Interviewer: How can a small protein grip a surface that mixes greasy side chains, exposed loop backbone and positively charged arginines? That is the problem at this site on a xylose isomerase domain TIM barrel protein from Sphaerobacteraceae.

The target sequence is: MDILISTGSLTGIPLRTAFDLARRAGADGVELMLTGRLVRRGPERIQALENWTGVPVRAVHAVMRLREPSLHQAADDILLSARFAHSLAHCDTLVVHIPNAPTLHAPGTRIWFDAIETALAVTEQGRTRIAVENTGRLRRSDPDPFLDHPDRLLRFAQEWGVAITFDSAHAASQGWDVLDVVPRLAPHLANVHLSDYGRHTFRIGLANALLRDHQLPGSGVLPLDDVLAGLVQAGYDGLVTLELSPVALRVPWLPSAERRLAAAIGRCRAAIFTALRAGRTTHHPGRP

The starting minibinder is: KLKKLKYVIKWVYRVFNIYNDVDNPQTDDDNFDFESDDFDFGSIKYTEDMLIMLFIYYILFIK

Predicted complex (target, then binder):
Amino acid sequence: MDILISTGSLTGIPLRTAFDLARRAGADGVELMLTGRLVRRGPERIQALENWTGVPVRAVHAVMRLREPSLHQAADDILLSARFAHSLAHCDTLVVHIPNAPTLHAPGTRIWFDAIETALAVTEQGRTRIAVENTGRLRRSDPDPFLDHPDRLLRFAQEWGVAITFDSAHAASQGWDVLDVVPRLAPHLANVHLSDYGRHTFRIGLANALLRDHQLPGSGVLPLDDVLAGLVQAGYDGLVTLELSPVALRVPWLPSAERRLAAAIGRCRAAIFTALRAGRTTHHPGRP
Amino acid sequence: KLKKLKYVIKWVYRVFNIYNDVDNPQTDDDNFDFESDDFDFGSIKYTEDMLIMLFIYYILFIK
């Protein structure tokens, strides 16, 4: 398993500085979180940045916005993001969000599905897989997402021929058993967004996004070492992206962010190493 | 201290300009400098979300 850092975890920091920090922290590459500005400027600046820093963009997160986009905007964002990711020499995964619609058959959802089909066609001859991420919940009063159960997400991925990105904090916020879900999703995983989940739920959604969700491994309530061991046992050898709150990293204080990120990477590598050693001493039929 | 607070204000302002897709020379990668003395703090139009994020940093890390 290769360990990536999300550039969203270092949001607000100049991209070259974030790439250099990821390299110094010991990451195998980055997941580039696209914004409206980045996608409009095109991939050439990012390709140059890979060359300058030696840090590959191994995954792309589709355009991220603070406010929920319309279905038309979400469709446009997916198409632009797919072309962007396809143009990158090292990008194995494009992460997309499920649209906020009441059902799969709601008026206007067709344009989103048409965009997914077009994105699949754009990436078909390249190395990039399209992966749908499980949705999180910021507040208890938020409406349920229409793919709010692991079985529904799995069936959607199978029906549409897309992969899955599993986000551990999103799963926790929806009450999923993260250890139960890993072996069920593993055959369809292209990427894992790994982070911890805090004990306290705030009344303000932004406080949950920054202080509860996407916390440093070991600082919350999730059994992340066992999640990584479960991924190893399931034969998963894909991408693991540390997607961490910039508050948890203490951004913008970069020396503190670098130390925390290096520690999180080291913890993940140690857990993966331990699980690989345990697998070698306990032979199971069908393991590689 | 005031330097730590100014640093966080610059960062928060840049974050929200990025995600709101706002073209602003003060927050563009080519022009952005946390250490600059010429940043125009008076031009900032604070949103509720910006103030929440600044409050979190002030209470937890600066105060």

Designer: The binder offers two helices joined by an acidic loop. Its structures and all judgments of binding are computed, with nothing measured.

Interviewer: The first mutation is p.Asp30Tyr, at a binder loop residue that only grazes target Arg45. What happens?

Designer: The modelled interaction gets stronger, and this becomes the parent sequence. Tyr30 lies against target Leu15, Leu38, Arg45, Ile46 and Leu49. Its ring probably buries a largely hydrophobic patch that a short, charged aspartate cannot.

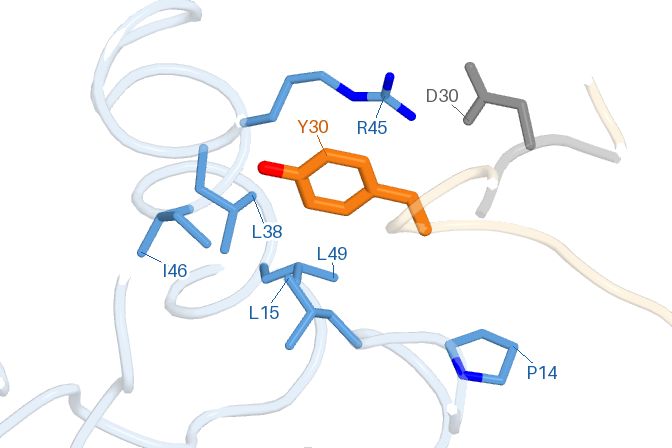
The p.Asp30Tyr site with target Leu15, Leu38, Arg45, Ile46 and Leu49, showing the old side chain in gray, the new in orange and target residues in blue. Each close-up shows one of several predicted models, with close polar atoms joined by dashes; some don't hold up in repeat predictions, and the text doesn't count them.

Interviewer: What about p.Ile18Leu + p.Phe32Met? In the first helix, Ile18 brushes target Gly12, Thr35 and Arg37, while loop residue Phe32 skims target Pro14.

Designer: That is a poorer predicted binder. Leu18 rests on Gly12 and Met32 still skims Pro14. Binder Asp29 loses its hold on target Arg37 and Leu38, which may matter, but neither mutation can be singled out.

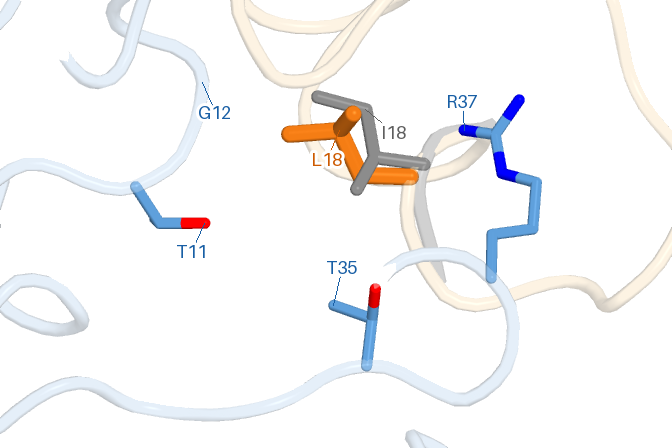
The p.Ile18Leu site beside target Thr11, Gly12, Thr35 and Arg37.

Interviewer: Next is p.Tyr30His + p.Phe61Tyr. Tyr30 covers that patch, and Phe61, in the second helix, meets target Val247, Arg250 and Trp253.

Designer: The modelled interaction gets weaker. Tyr61 keeps those neighbours and adds hydrogen bonds to Arg250 and the Val247 backbone, but His30 has no stable contact. Uncovering the hydrophobic patch likely outweighs the new bonds.

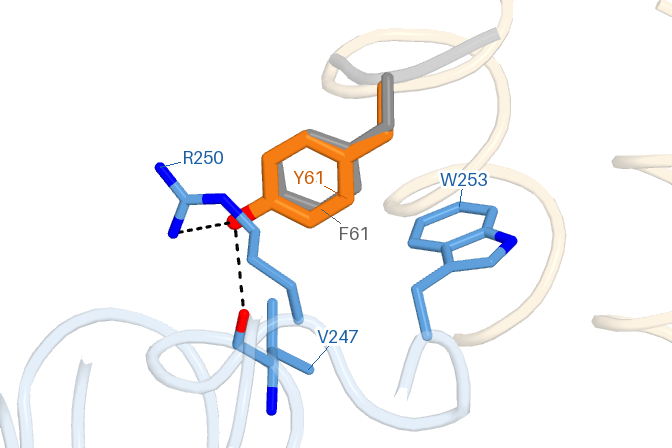
The p.Phe61Tyr site with target Val247, Arg250 and Trp253.

Interviewer: And p.Arg14Met + p.Asn24Asp? Arg14, in the first helix, lies against target Gly12 and hydrogen-bonds to its backbone. Loop residue Asn24 has no lasting target partner.

Designer: Predicted binding weakens. Met14 still touches Gly12 but cannot donate the hydrogen bond, and Asp24 finds no partner either. The missing bond is a plausible cause, though the mutations come together.

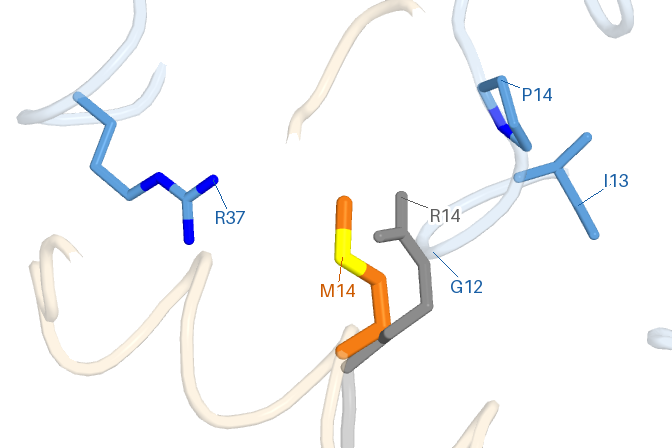
The p.Arg14Met site near target Gly12, Ile13, Pro14 and Arg37.

Interviewer: Take p.Asp29Glu + p.Phe34Leu, both in the loop. Asp29 forms salt bridges with target Arg37 and Arg41, touches Leu38 and bonds backbone to backbone with Leu15. Phe34 leans on target Ile13.

Designer: The pair makes a poorer predicted binder. Glu29 keeps Leu15 and Leu38 and gains a hydrogen bond to target Thr35, but both salt bridges disappear. Leu34 merely grazes target Gly12 and Pro252. The longer acid may misplace its charge, or the lost ring may be responsible.

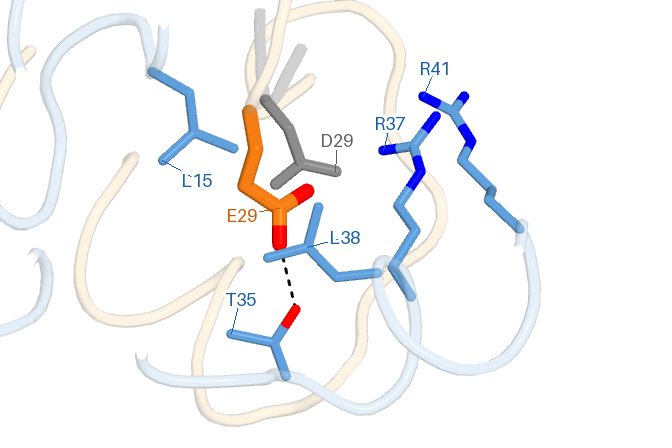
The p.Asp29Glu site with target Leu15, Thr35, Arg37, Leu38 and Arg41.

Interviewer: How does p.Arg14Leu + p.Asp23Leu fare? Arg14 bonds to target Gly12, and the loop's Asp23 pairs with target Arg37 and Arg41.

Designer: The modelled interaction gets much weaker. Leu14 touches Gly12 without hydrogen bonding, and Leu23 has only a backbone bond to Arg37. Binder Thr27 also releases Arg37. Polar anchoring seems to suffer in two places, and this design cannot separate them.

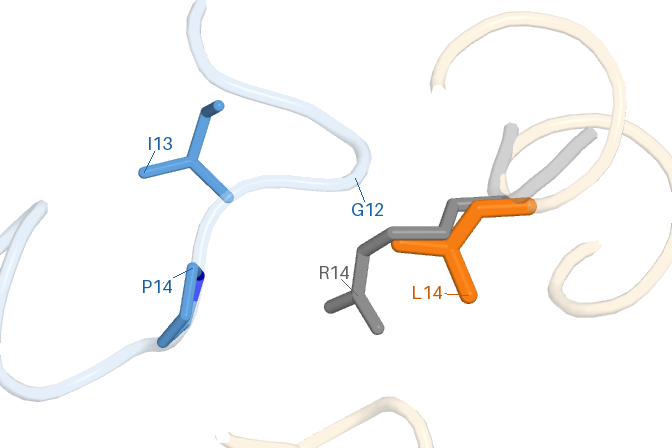
The p.Arg14Leu site beside target Gly12, Ile13 and Pro14.

Interviewer: Then p.Lys4Arg, where the binder's first helix rests against target Trp253?

Designer: Predicted binding is essentially unchanged, so the parent sequence stays. Arg4 also lies on Trp253, and either long, positive side chain can presumably cover that ring.

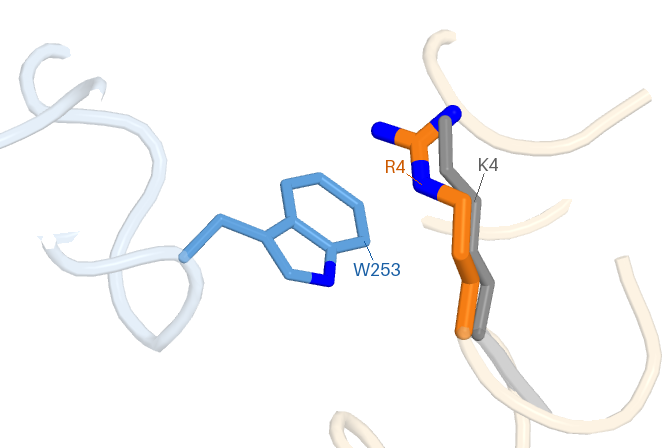
The p.Lys4Arg site with target Trp253.

Interviewer: What of p.Leu60Pro? Leu60, in the second helix, makes only glancing contact with target Leu211.

Designer: It yields a poorer predicted binder. Pro60 has no steady contact, and binder Val8 loses target Pro252 and Trp253. Proline lacks the backbone hydrogen a helix uses, so it may disturb how the helices sit.

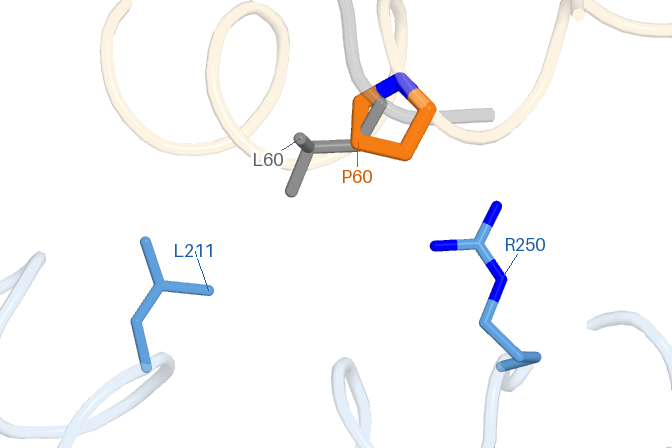
The p.Leu60Pro site near target Leu211 and Arg250.

Interviewer: In the same helix comes p.Tyr57Gly. Tyr57 nestles against target Val247, Val251 and Trp253 and hydrogen-bonds to the Val251 backbone.

Designer: Here the modelled interaction gets weaker. Gly57 retains none of those contacts. Tyrosine probably suits this spot because it supplies both a nonpolar face and a hydroxyl, and glycine may also loosen the helix.

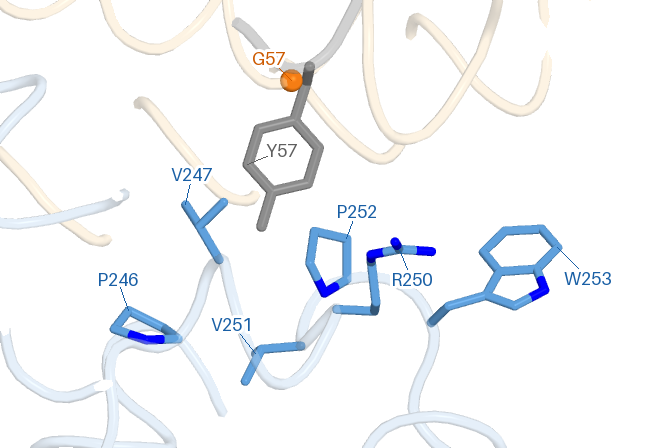
The p.Tyr57Gly site with target Val247, Val251, Trp253 and their neighbours.

Interviewer: What does p.Arg14Leu do alone, replacing the arginine bonded to target Gly12?

Designer: It gives a far poorer predicted binder. Leu14 keeps the contact but not the hydrogen bond, so this mutation suffices for a large loss even with Asp23 intact. Methionine lacks the bond too, suggesting that it matters, though the contacts do not explain why the leucine designs fall further.

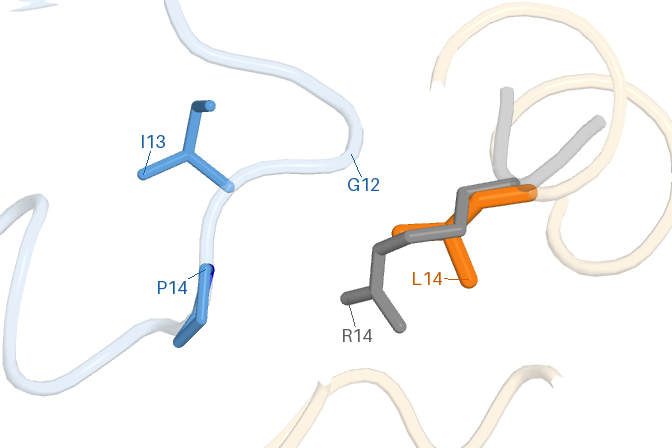
The lone p.Arg14Leu mutation beside target Gly12, Ile13 and Pro14.

Interviewer: Back in the loop, p.Asn31His replaces a residue that lightly brushes target Pro14 and Arg45.

Designer: Predicted binding gets weaker. His31 makes no persistent contact, while binder Asp23 loses target Arg41 and binder Tyr19 loses target Thr35 and Leu66. A shift in loop shape is possible, but the local contacts explain little.

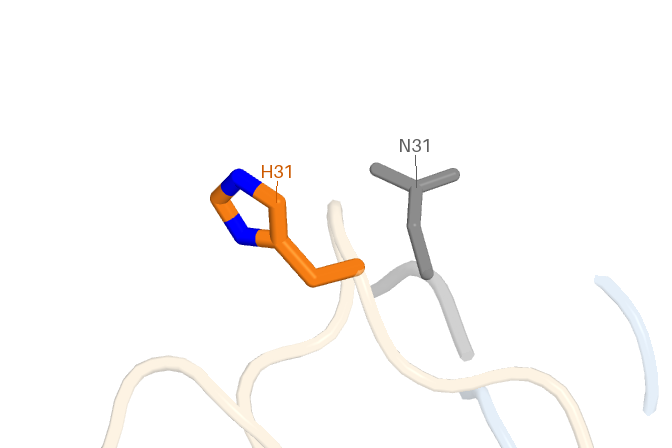
The p.Asn31His site, with no target residue close enough to be drawn.

Interviewer: Consider p.Asn20Val + p.Thr27Tyr. Asn20, ending the first helix, skims target Leu66. Loop residue Thr27 hydrogen-bonds to target Arg37 through both backbone and side chain.

Designer: This design is a poorer predicted binder. Val20 just grazes Arg37, Tyr27 keeps only the backbone bond, and binder Asp28 pairs with target Arg41 in place of Asp29. Threonine's compact hydroxyl may fit better, although Val20 could share the blame.

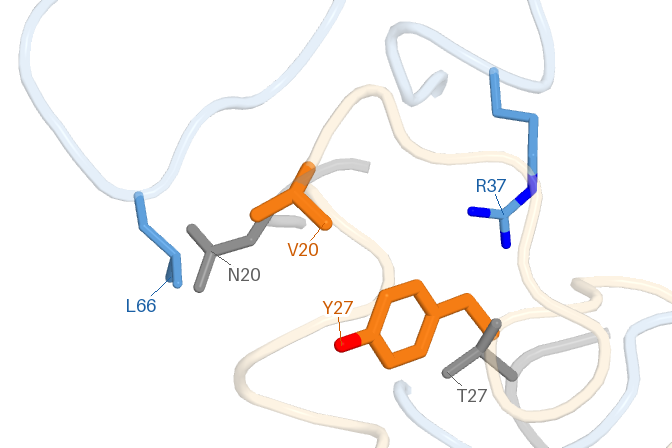
The p.Asn20Val + p.Thr27Tyr sites with target Arg37 and Leu66.

Interviewer: And p.Thr27Ile + p.Tyr30Asp, changing that partner of target Arg37 and the ring over the target's leucine-rich patch?

Designer: The modelled interaction weakens. Ile27 has no firm contact. Asp30 forms a salt bridge with target Arg45 but leaves the leucines and Ile46 uncovered. Both changes may contribute, and the result agrees with the earlier preference for tyrosine here.

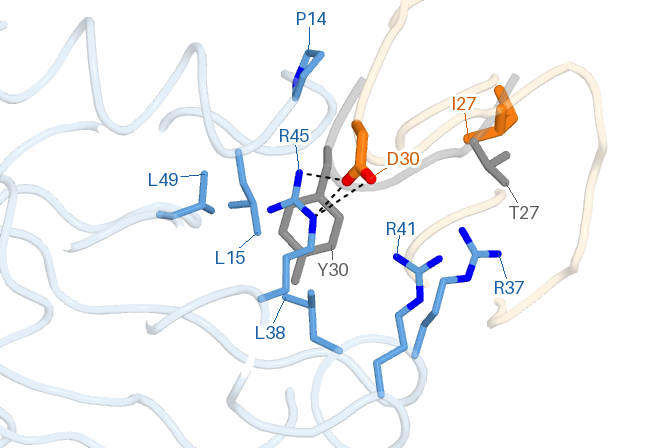
The p.Thr27Ile + p.Tyr30Asp sites with target Leu15, Arg37, Leu38, Arg45 and Leu49.

Interviewer: Now p.Trp11Tyr + p.Tyr19Met, in the first helix. Trp11 contacts target Gly12, Pro246, Val251 and Pro252, and Tyr19 contacts target Met33, Thr35, Met64 and Leu66. Both hydrogen-bond to target Thr11, the tryptophan to its backbone.

Designer: The result is a better predicted binder and becomes the parent sequence. Tyr11 sits against Gly12, Ile13, Val251 and Pro252, and Met19 against Thr11, Met33, Met64 and Leu66. Both bonds to Thr11 vanish, while binder Asp21 gains one to the target's Arg37 backbone and binder Asp28 pairs with Arg41. The smaller ring and flexible methionine may let the binder settle more snugly, but neither earns the credit alone.

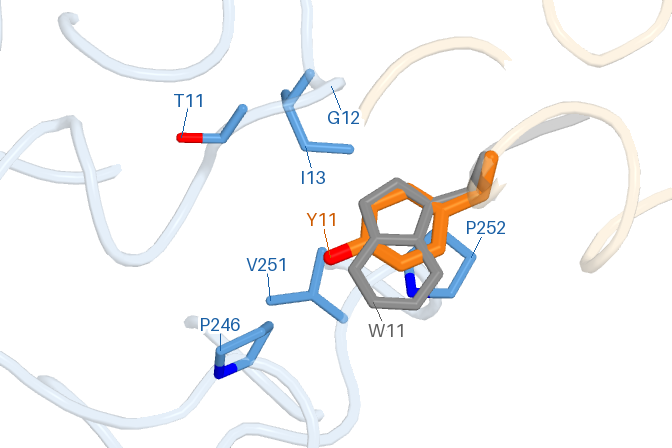
The p.Trp11Tyr site with target Thr11, Gly12, Ile13, Pro246, Val251 and Pro252.

Interviewer: Which design is best overall?

Designer: That last one, carrying p.Trp11Tyr + p.Tyr19Met + p.Asp30Tyr. It is a far better predicted binder than the start, with a confidently modelled interface.

Its sequence is: KLKKLKYVIKYVYRVFNIMNDVDNPQTDDYNFDFESDDFDFGSIKYTEDMLIMLFIYYILFIK

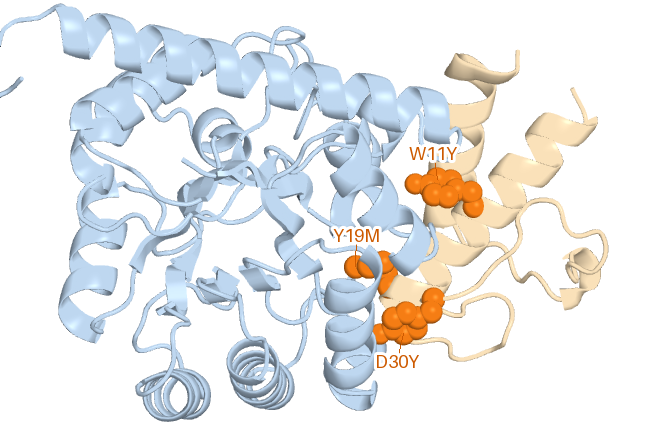
The final complex, with the target pale blue, the binder pale orange and side chains that differ from the start as orange spheres.

Interviewer: So what does this target want from a binder?

Designer: The predictions favor tyrosine at binder position 30, covering the target's leucine-rich patch, and at 57, combining nonpolar contact with a bond to the target's Val251 backbone. They favor arginine at 14, bonded to target Gly12, and Tyr11 with Met19 as a pair. Position 4 accepts lysine or arginine.

The binder's loop meets the target's arginines with aspartates at 21, 23, 28 and 29 and the hydroxyl of Thr27, though no design isolates their contributions. In the second helix, Ile52, Met53 and Ile56 cover the target's greasy stretch from Ile204 to Leu211, and Phe61 meets target Trp253.

The predictions argue against methionine or leucine at binder position 14, aspartate or histidine at 30, histidine at 31, glycine at 57 and proline at 60. Extra hydrogen bonds do not guarantee a better predicted binder, and their value seems to depend on how well the surrounding side chains fit.